# Fitting a nanobody to an acidic, partly hydrophobic surface

A surface that mixes carboxylates with aliphatic side chains poses a double problem. A binder must cover the nonpolar groups while finding polar partners for any charges it screens from water. The phosphopantetheine attachment site from Kibdelosporangium aridum presented such a surface, formed by helices and an adjoining loop.

Target sequence: MDSIEDAVVRIVTKEAQEYTGGPVTMDTELGSGGLGLSSLGLIRVLVCIEDELDADFDDEQVMSANIRTVRDIVSIARDCAGSLS

Starting nanobody sequence: QVQLQESGGGLVQAGGSLRLSCAASGSIDSSNPMGWYRQAPGKEREFVAGITSGGSTLYADSVKGRFTISRDNAKNTVYLQMNSLKPEDTAVYYCAVSENRRVTRRALLPELMAYWGQGTQVTVSS

In silico complex, binder last:
């Protein structure tokens, strides 16, 4: 597991403090069917990741990405940290 | 415990200027961004301006070009210079400290701020 995946898993797990449904994986859903994150909770996760990676996520990319799972967050974080590639 | 104390509010005629100050005391991480927010009667609290310890700034579109945020890191104090004031700028102005390290629209949502001041009234007469 690379450092971006570790950071995302750690941050989503911290935000979902009341979640007790087992290990958090790349396929874990963020919303009511999974971690139970609210819209504000997702925003807090994104901001925490931006702080940790010293990066700015593009607002339109985030809004258009249909973020549903942990993997979706990791994909956005990798794009931001890996530059424009 | 952290305390934020706003000052400099008051009554001013349209077209006038005011300068707000916000001093932070207590155990505060001086690297955290600070910002100004306002709430008019019957409206939700809205972002006005934010600044990092490094001097990066973000402004709401409605105040850009008229308001200037600045910061004295040694005193842990932020200022808001408000020029060309309009009646729609009338509100209680609040100072706040961010939980985060960056000044972006997402990071400066009121719900993400760690500490709030008590507010200072600004009234702009027509």
């Amino acid at each position: 597991m690379d450092s971006i995946e570790d950071a995302v898993v750690r941050i989503v797990t911290k935000e979902a403090q009341e979640y007790t449904g087992g290990p958090v994986t790349m396929d874990t859903e963020l919303g009511s069917g999974g971690l139970g994150l609210s819209s504000l909770g997702l925003i807090r996760v994104l901001v925490c990741i931006e702080d940790e990676l010293d990066a700015d996520f593009d607002d339109e990319q985030v809004m258009s990405a249909n973020i549903r799972t942990v993997r979706d967050i990791v994909s956005i974080a990798r794009d931001c940290a890996g530059s424009l590639s | 415990q952290v305390q934020l104390q706003e000052s400099g509010g008051g009554l001013v005629q349209a077209g006038g200027s005011l300068r707000l100050s916000c001093a932070a005391s207590g155990s505060i991480d001086s690297s955290n961004p600070m910002g100004w927010y306002r709430q008019a009667p019957g409206k939700e609290r809205e972002f006005v301006a934010g600044i990092t310890s490094g001097g990066s700034t973000l402004y709401a579109d409605s105040v850009k070009g008229r308001f200037t945020i600045s910061r004295d890191n040694a005193k842990n104090t932020v200022y808001l210079q408000m020029n060309s004031l309009k009646p729609e700028d009338t509100a209680v102005y609040y100072c706040a400290v961010s939980e985060n390290r960056r000044v972006t629209r997402r990071a400066l949502l009121p719900e993400l701020m760690a500490y709030w001041g008590q507010g200072t009234q600004v009234t702009v007469s027509s």

Residues were numbered sequentially along each chain, without an antibody numbering scheme. Every structure and outcome described here came from computation, and none was measured. The nanobody met the target through its third complementarity-determining loop, CDR3, where all replacements lay unless otherwise noted. Each mutant was built from the best design so far and compared with it.

## Asparagine 100 to glycine

The binder's Asn100 rested against target Val47. Removing its side chain was predicted to be harmless, though it brought no gain and was not kept. Gly100 only grazed target Asp51, while binder Arg102 and Arg106 gained packing against target Asp51 and Glu50, respectively, which may have offset the loss.

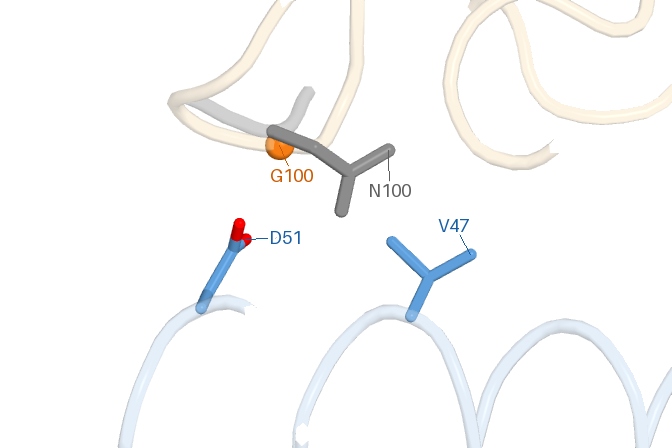
Asparagine 100 to glycine beside target Val47 and Asp51, with the old side chain in gray, the new in orange and target residues in blue. Each close-up shows one of several predicted models, with close polar atoms joined by dashes; the text follows the consensus of the predictions, so the two can differ.

## Glutamate 111 to asparagine

The binder's Glu111 lay against target Leu40. With asparagine there, the modelled interface deteriorated, and no reliable binding arrangement emerged. Glutamate's extra methylene group may have been needed to reach the leucine, although its charge had been removed too.

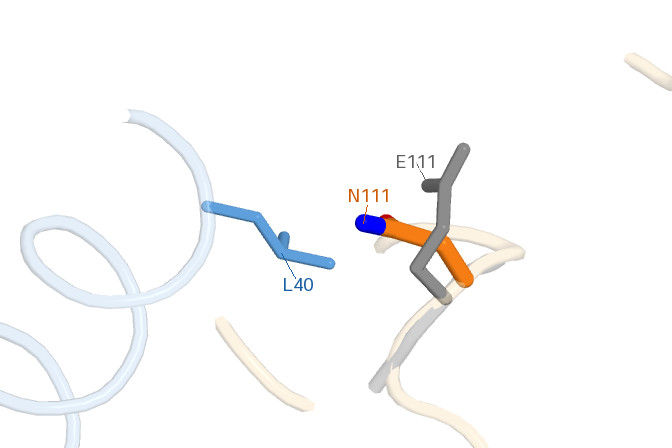
Glutamate 111 to asparagine near target Leu40, overlaid on the earlier design's pose.

## Arginine 102 to threonine

The binder's Arg102 lay across target Asp54 and Ala55, formed salt bridges with Asp54 and Asp56, and hydrogen-bonded to the Ala55 backbone. The threonine mutant came out behind in the prediction, and its position on the target was uncertain. A short, neutral side chain probably could not span this acidic loop or balance its charge.

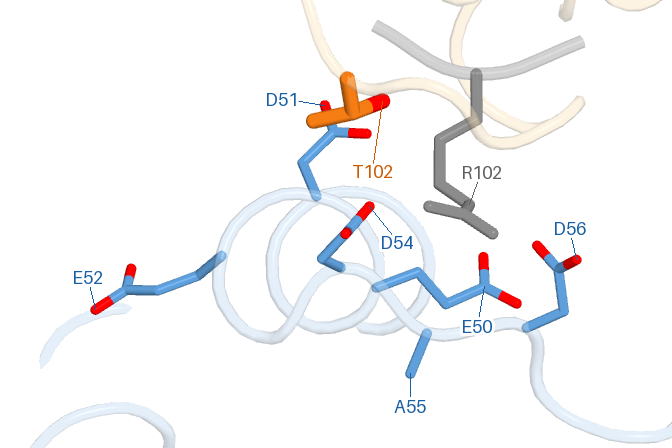
Arginine 102 to threonine near target Asp54, Ala55 and Asp56, overlaid on the earlier design's pose.

## Arginine 106 to lysine

The binder's Arg106 served both chemistries of the site, packing against target Ile43 and Val47 while pairing with Glu50 and Asp59. Lysine was predicted to be harmful in this design and gave no dependable model of the complex. The positive charge remained, so the broader hydrogen bonding of arginine's guanidinium group may have mattered in these surroundings.

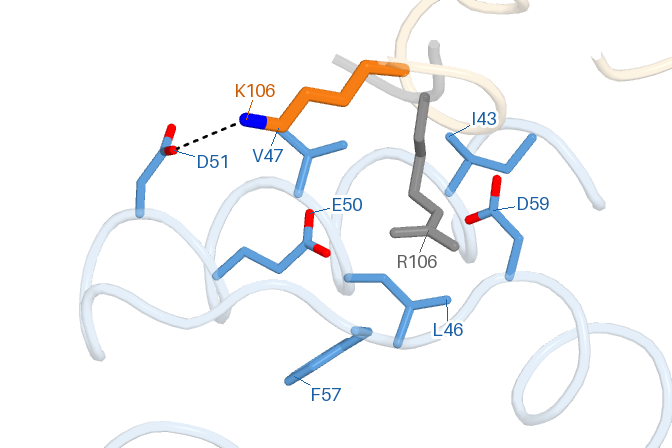
Arginine 106 to lysine among target Ile43, Val47, Glu50 and Asp59.

## Arginine 102 to histidine

This replacement put an imidazole ring where the binder's Arg102 had engaged target Asp54, Ala55 and Asp56. It too was harmful in the prediction, leaving the docking unresolved. Histidine is shorter than arginine and mostly uncharged at neutral pH, so it probably shared threonine's shortcomings.

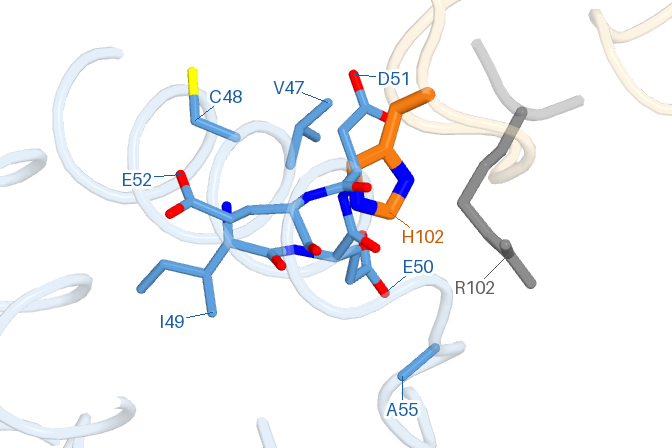
Arginine 102 to histidine near target Glu50, Asp51 and Ala55, overlaid on the earlier design's pose.

## Threonine 104 to asparagine

The binder's Thr104 made only glancing contact with target Asp56. With asparagine, the modelled interface improved, and this mutant became the best design so far. Asn104 hydrogen-bonded to target Glu50, and binder Arg106 gained a hydrogen bond to the backbone of target Phe57. The amide probably placed a donor farther out than threonine's hydroxyl could.

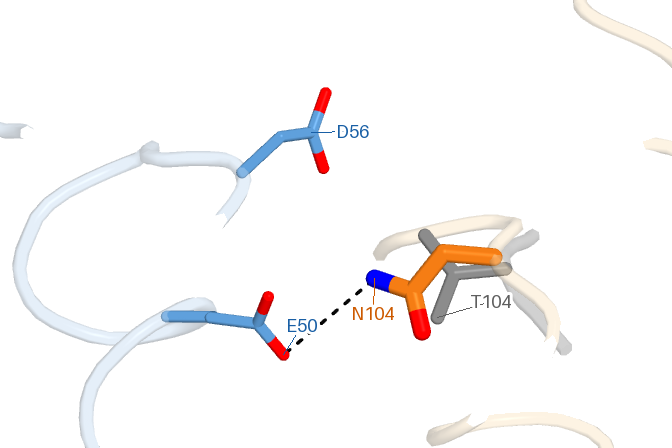
Threonine 104 to asparagine beside target Glu50 and Asp56.

## Threonine 52 to serine and arginine 106 to lysine

The binder's Thr52, in CDR2, had no persistent contact with the target. Its Arg106 now touched target Ile43, Leu46 and Val47, paired with Glu50 and Asp59, and bonded to the Phe57 backbone. The double mutant came out ahead in the prediction, and both replacements were kept.

Ser52 stayed clear of the target. Lys106 preserved the packing and salt bridges but lost the Phe57 bond, and binder Arg102 lost its bond to the target's Ala55 backbone. These contacts did not explain the gain. Lysine's earlier setback evidently depended on context, but the roles of Ser52 and the newly acquired Asn104 could not be separated.

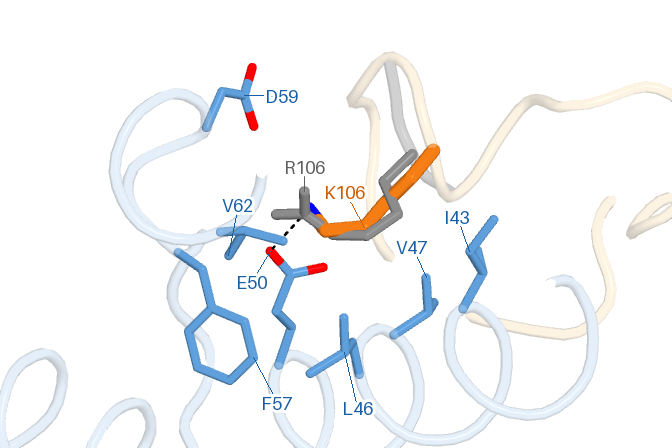
Arginine 106 to lysine among target Ile43, Leu46, Val47, Glu50, Phe57 and Asp59.

## Leucine 112 to methionine

The binder's Leu112 sat against target Leu40 and Arg44. Methionine caused a large deterioration of the modelled interface, with no trustworthy docking. Both residues are hydrophobic, which suggested that leucine's compact, branched shape suited this helical surface better than a flexible chain.

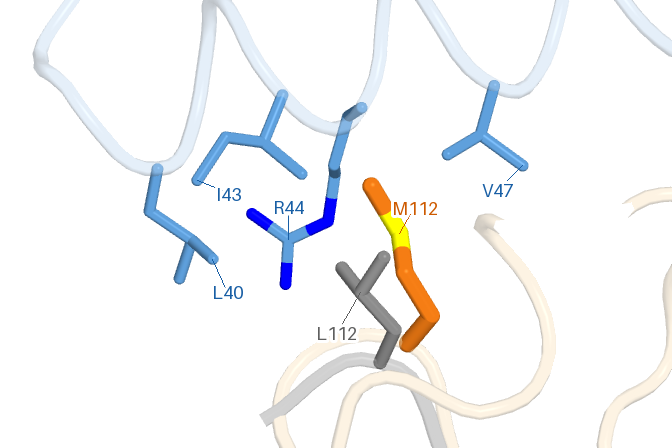
Leucine 112 to methionine near target Leu40, Ile43, Arg44 and Val47, overlaid on the earlier design's pose.

## Arginine 101 to methionine and arginine 105 to proline

The binder's Arg101 hydrogen-bonded through its backbone to target Asp51, whereas Arg105 had no lasting partner on the target. Together the replacements were predicted to be very harmful, and the nanobody could not be placed with confidence. They removed positive charge near an acidic surface and constrained the loop, but this mutant alone could not show which change mattered.

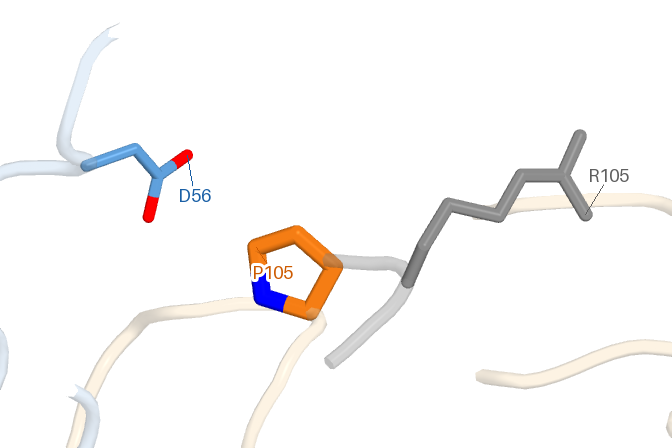
Arginine 105 to proline near target Asp56, overlaid on the earlier design's pose.

## Arginine 105 to proline

Here only the binder's Arg105, with no regular target contact, was replaced. The mutant fell far behind in the prediction, again without a reliable complex, so proline alone was enough to account for the preceding loss. Its ring restricts backbone rotation and eliminates an amide hydrogen, which this version of CDR3 may have accommodated poorly.

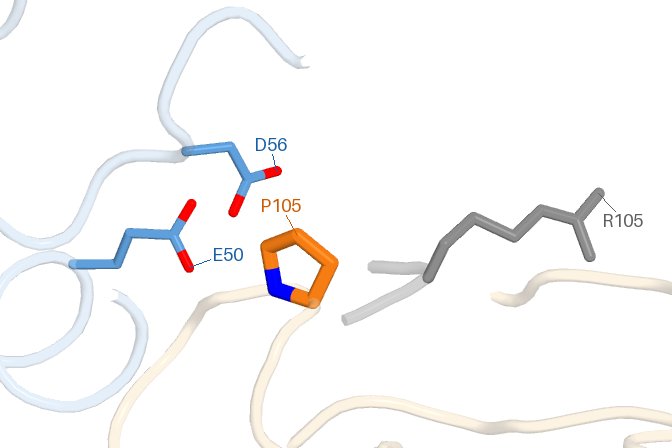
Arginine 105 to proline near target Glu50 and Asp56, overlaid on the earlier design's pose.

## Arginine 101 to methionine and leucine 112 to methionine

The binder's Arg101 offered its backbone to target Asp51, and Leu112 covered target Leu40 and Arg44. With methionine at both positions, the modelled interface deteriorated sharply and no convincing arrangement was found. Met112 had done similar damage alone, so the result said little about Met101.

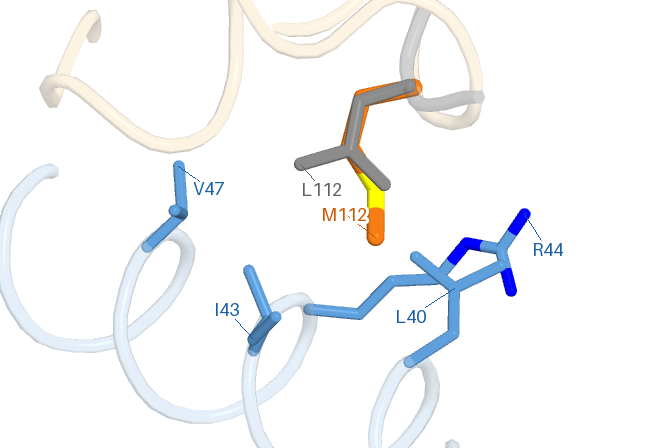
Leucine 112 to methionine near target Leu40 and Arg44, overlaid on the earlier design's pose.

## Asparagine 100 to tyrosine and arginine 102 to aspartate

The binder's Asn100 touched target Val47, while Arg102 lay along target Glu50, Asp51, Asp54 and Ala55 and paired with Asp54 and Asp56. The combination was predicted to be severely harmful and yielded no credible docking. Repulsion between Asp102 and the target's carboxylates was a likely cause, although the bulky Tyr100 could also have contributed.

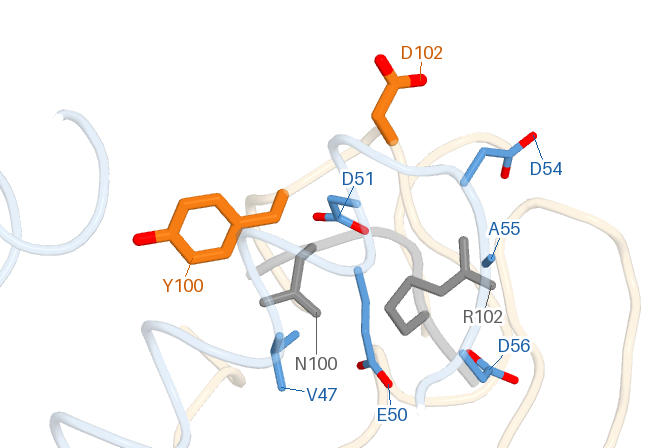
Asparagine 100 to tyrosine and arginine 102 to aspartate near target Val47, Asp51, Asp54 and Asp56, overlaid on the earlier design's pose.

## Asparagine 104 to serine

By this stage the binder's Asn104 hydrogen-bonded to both Glu50 and Asp56 of the target. Serine came out far behind in the prediction, and the binding arrangement became uncertain. Like the original threonine, it offered a hydroxyl close to the backbone, probably too short a reach to link these carboxylates.

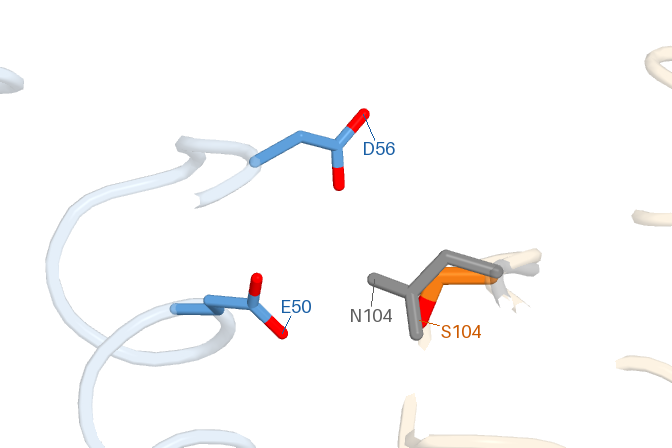
Asparagine 104 to serine beside target Glu50 and Asp56.

## Proline 33 to alanine and leucine 108 to methionine

Neither the binder's Pro33, in CDR1, nor its Leu108 touched the target consistently. Replacing both was predicted to be helpful, and the pair was carried forward. The new side chains also stayed off the target, but binder Asn100 and the backbone of binder Arg102 gained hydrogen bonds to target Asp51. The benefit was probably indirect, through the positioning of CDR3, and could not be assigned to either replacement.

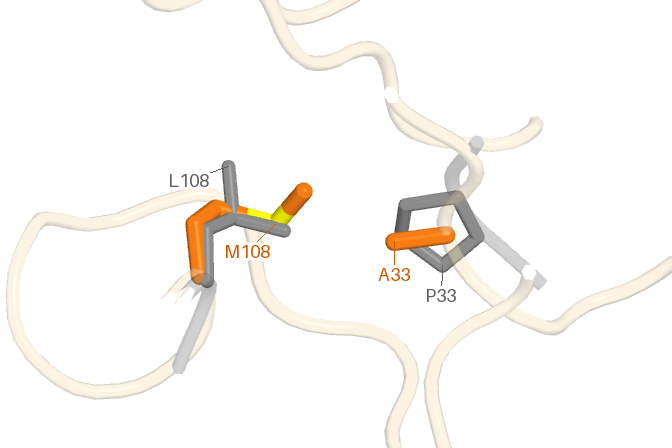
Proline 33 to alanine and leucine 108 to methionine, with no target residue close enough to be drawn.

## Arginine 105 to valine

The binder's Arg105 now brushed target Asp59. With valine, the modelled interface deteriorated and the replacement was dropped. Val105 made the same marginal contact, so the contacts offered no explanation.

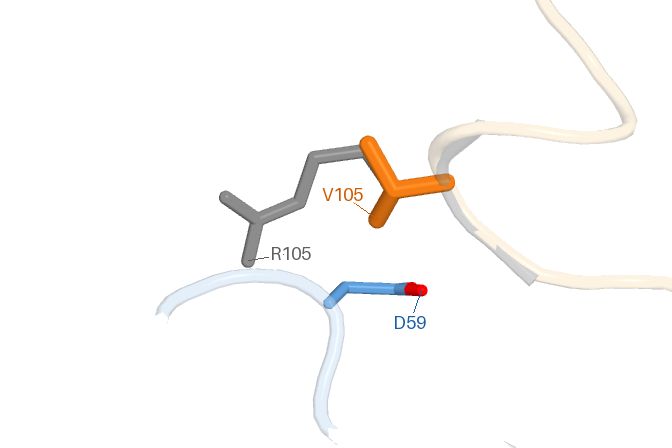
Arginine 105 to valine near target Asp59.

## Glutamate 99 to tyrosine and leucine 109 to tyrosine

The binder's Glu99 formed a salt bridge with target Arg44, and Leu109 rested on target Ile43. The double mutant finished far behind in the prediction. Tyr99 had no stable target contact, and although Tyr109 still touched Ile43, binder Lys106 no longer did. New hydrogen bonds from binder Arg102 and Lys106 to the backbones of target Ala55 and Phe57, respectively, did not compensate. The missing salt bridge, crowding near Ile43, or both may have been responsible.

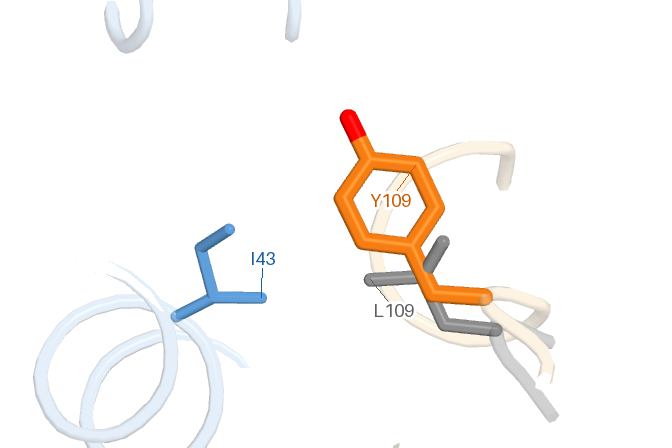
Leucine 109 to tyrosine beside target Ile43.

## Arginine 105 to proline

The binder's Arg105, at the fringe of target Asp59, was exchanged for proline in the design containing Ala33 and Met108. This time the replacement was predicted to be helpful, and it was kept. Pro105 made no sustained target contact. Since valine had been unfavorable in the same design, simply removing arginine was unlikely to explain the gain. Ala33 and Met108, the only differences from the earlier proline mutant, may have allowed a loop shape that proline could stabilize.

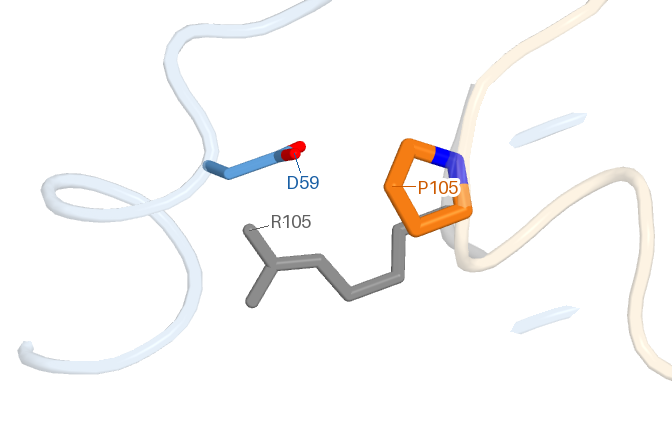
Arginine 105 to proline near target Asp59.

## Arginine 101 to methionine

The binder's Arg101 packed against target Asp51, bonded to it through its own backbone, and also hydrogen-bonded to the Asp51 backbone. Methionine proved harmless in the prediction but offered no advantage and was not adopted. Met101 lost the bond to the target's backbone while retaining the packing and its own backbone bond, suggesting that positive charge was dispensable here.

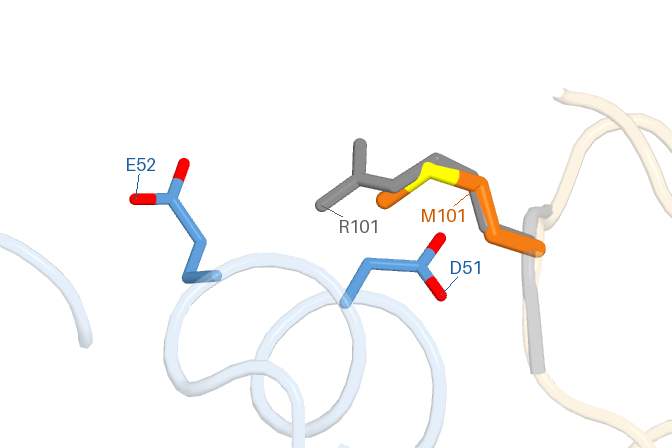
Arginine 101 to methionine beside target Asp51 and Glu52.

## Arginine 102 to phenylalanine

The binder's Arg102 now touched target Val47, Glu50, Asp51, Asp54 and Ala55, bonded through its backbone to Asp51, and retained salt bridges with Asp54 and Asp56. Phenylalanine made the modelled interface deteriorate greatly, leaving no dependable complex. Its ring supplied bulk but neither charge nor hydrogen-bond donors, probably a poor match for the clustered carboxylates.

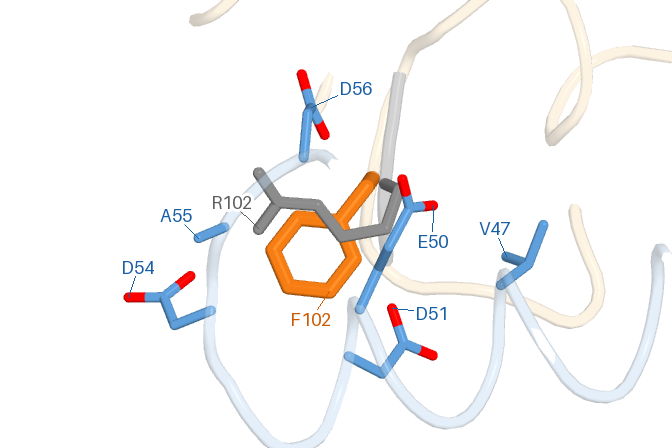
Arginine 102 to phenylalanine near target Asp51, Asp54, Ala55 and Asp56, overlaid on the earlier design's pose.

## What the target favored

The best design overall carried Ala33, Ser52, Asn104, Pro105, Lys106 and Met108. It came out far ahead of the starting nanobody in the prediction, with a confidently modelled interface.

Final sequence: QVQLQESGGGLVQAGGSLRLSCAASGSIDSSNAMGWYRQAPGKEREFVAGISSGGSTLYADSVKGRFTISRDNAKNTVYLQMNSLKPEDTAVYYCAVSENRRVNPKAMLPELMAYWGQGTQVTVSS

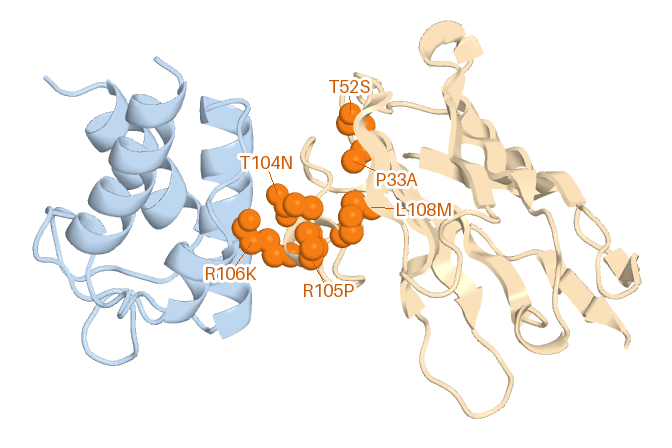
The final complex, with the target in pale blue, the binder in pale orange and side chains that differ from the start as orange spheres.

On the acidic side, the predictions favored a long, positively charged arginine at binder position 102, facing target Asp54 and Asp56, and an asparagine amide at 104, linking target Glu50 and Asp56. Position 106 suited a cation whose aliphatic stem covered target Ile43 and Val47 while its tip reached Glu50, with lysine succeeding only in the later context. Target Asp51 was held by binder Asn100 and the backbones of residues 101 and 102, though glycine at 100 and methionine at 101 were each tolerated where tried alone.

Along the target's helix, the predictions favored keeping binder Leu112 against Leu40 and Val47, and Glu111 against Leu40. They also supported retaining the binder's Glu99 opposite target Arg44 and Leu109 on target Ile43, though these were only tested together. Binder Ala107, on target Val47, was never varied.

The predictions argued against neutral or acidic residues at 102, short hydroxyl side chains at 104, valine at 105, asparagine at 111, methionine at 112 and paired tyrosines at 99 and 109. They favored proline at 105 only alongside Ala33 and Met108, so even residues that stayed off the target had to be judged with the rest of the binder.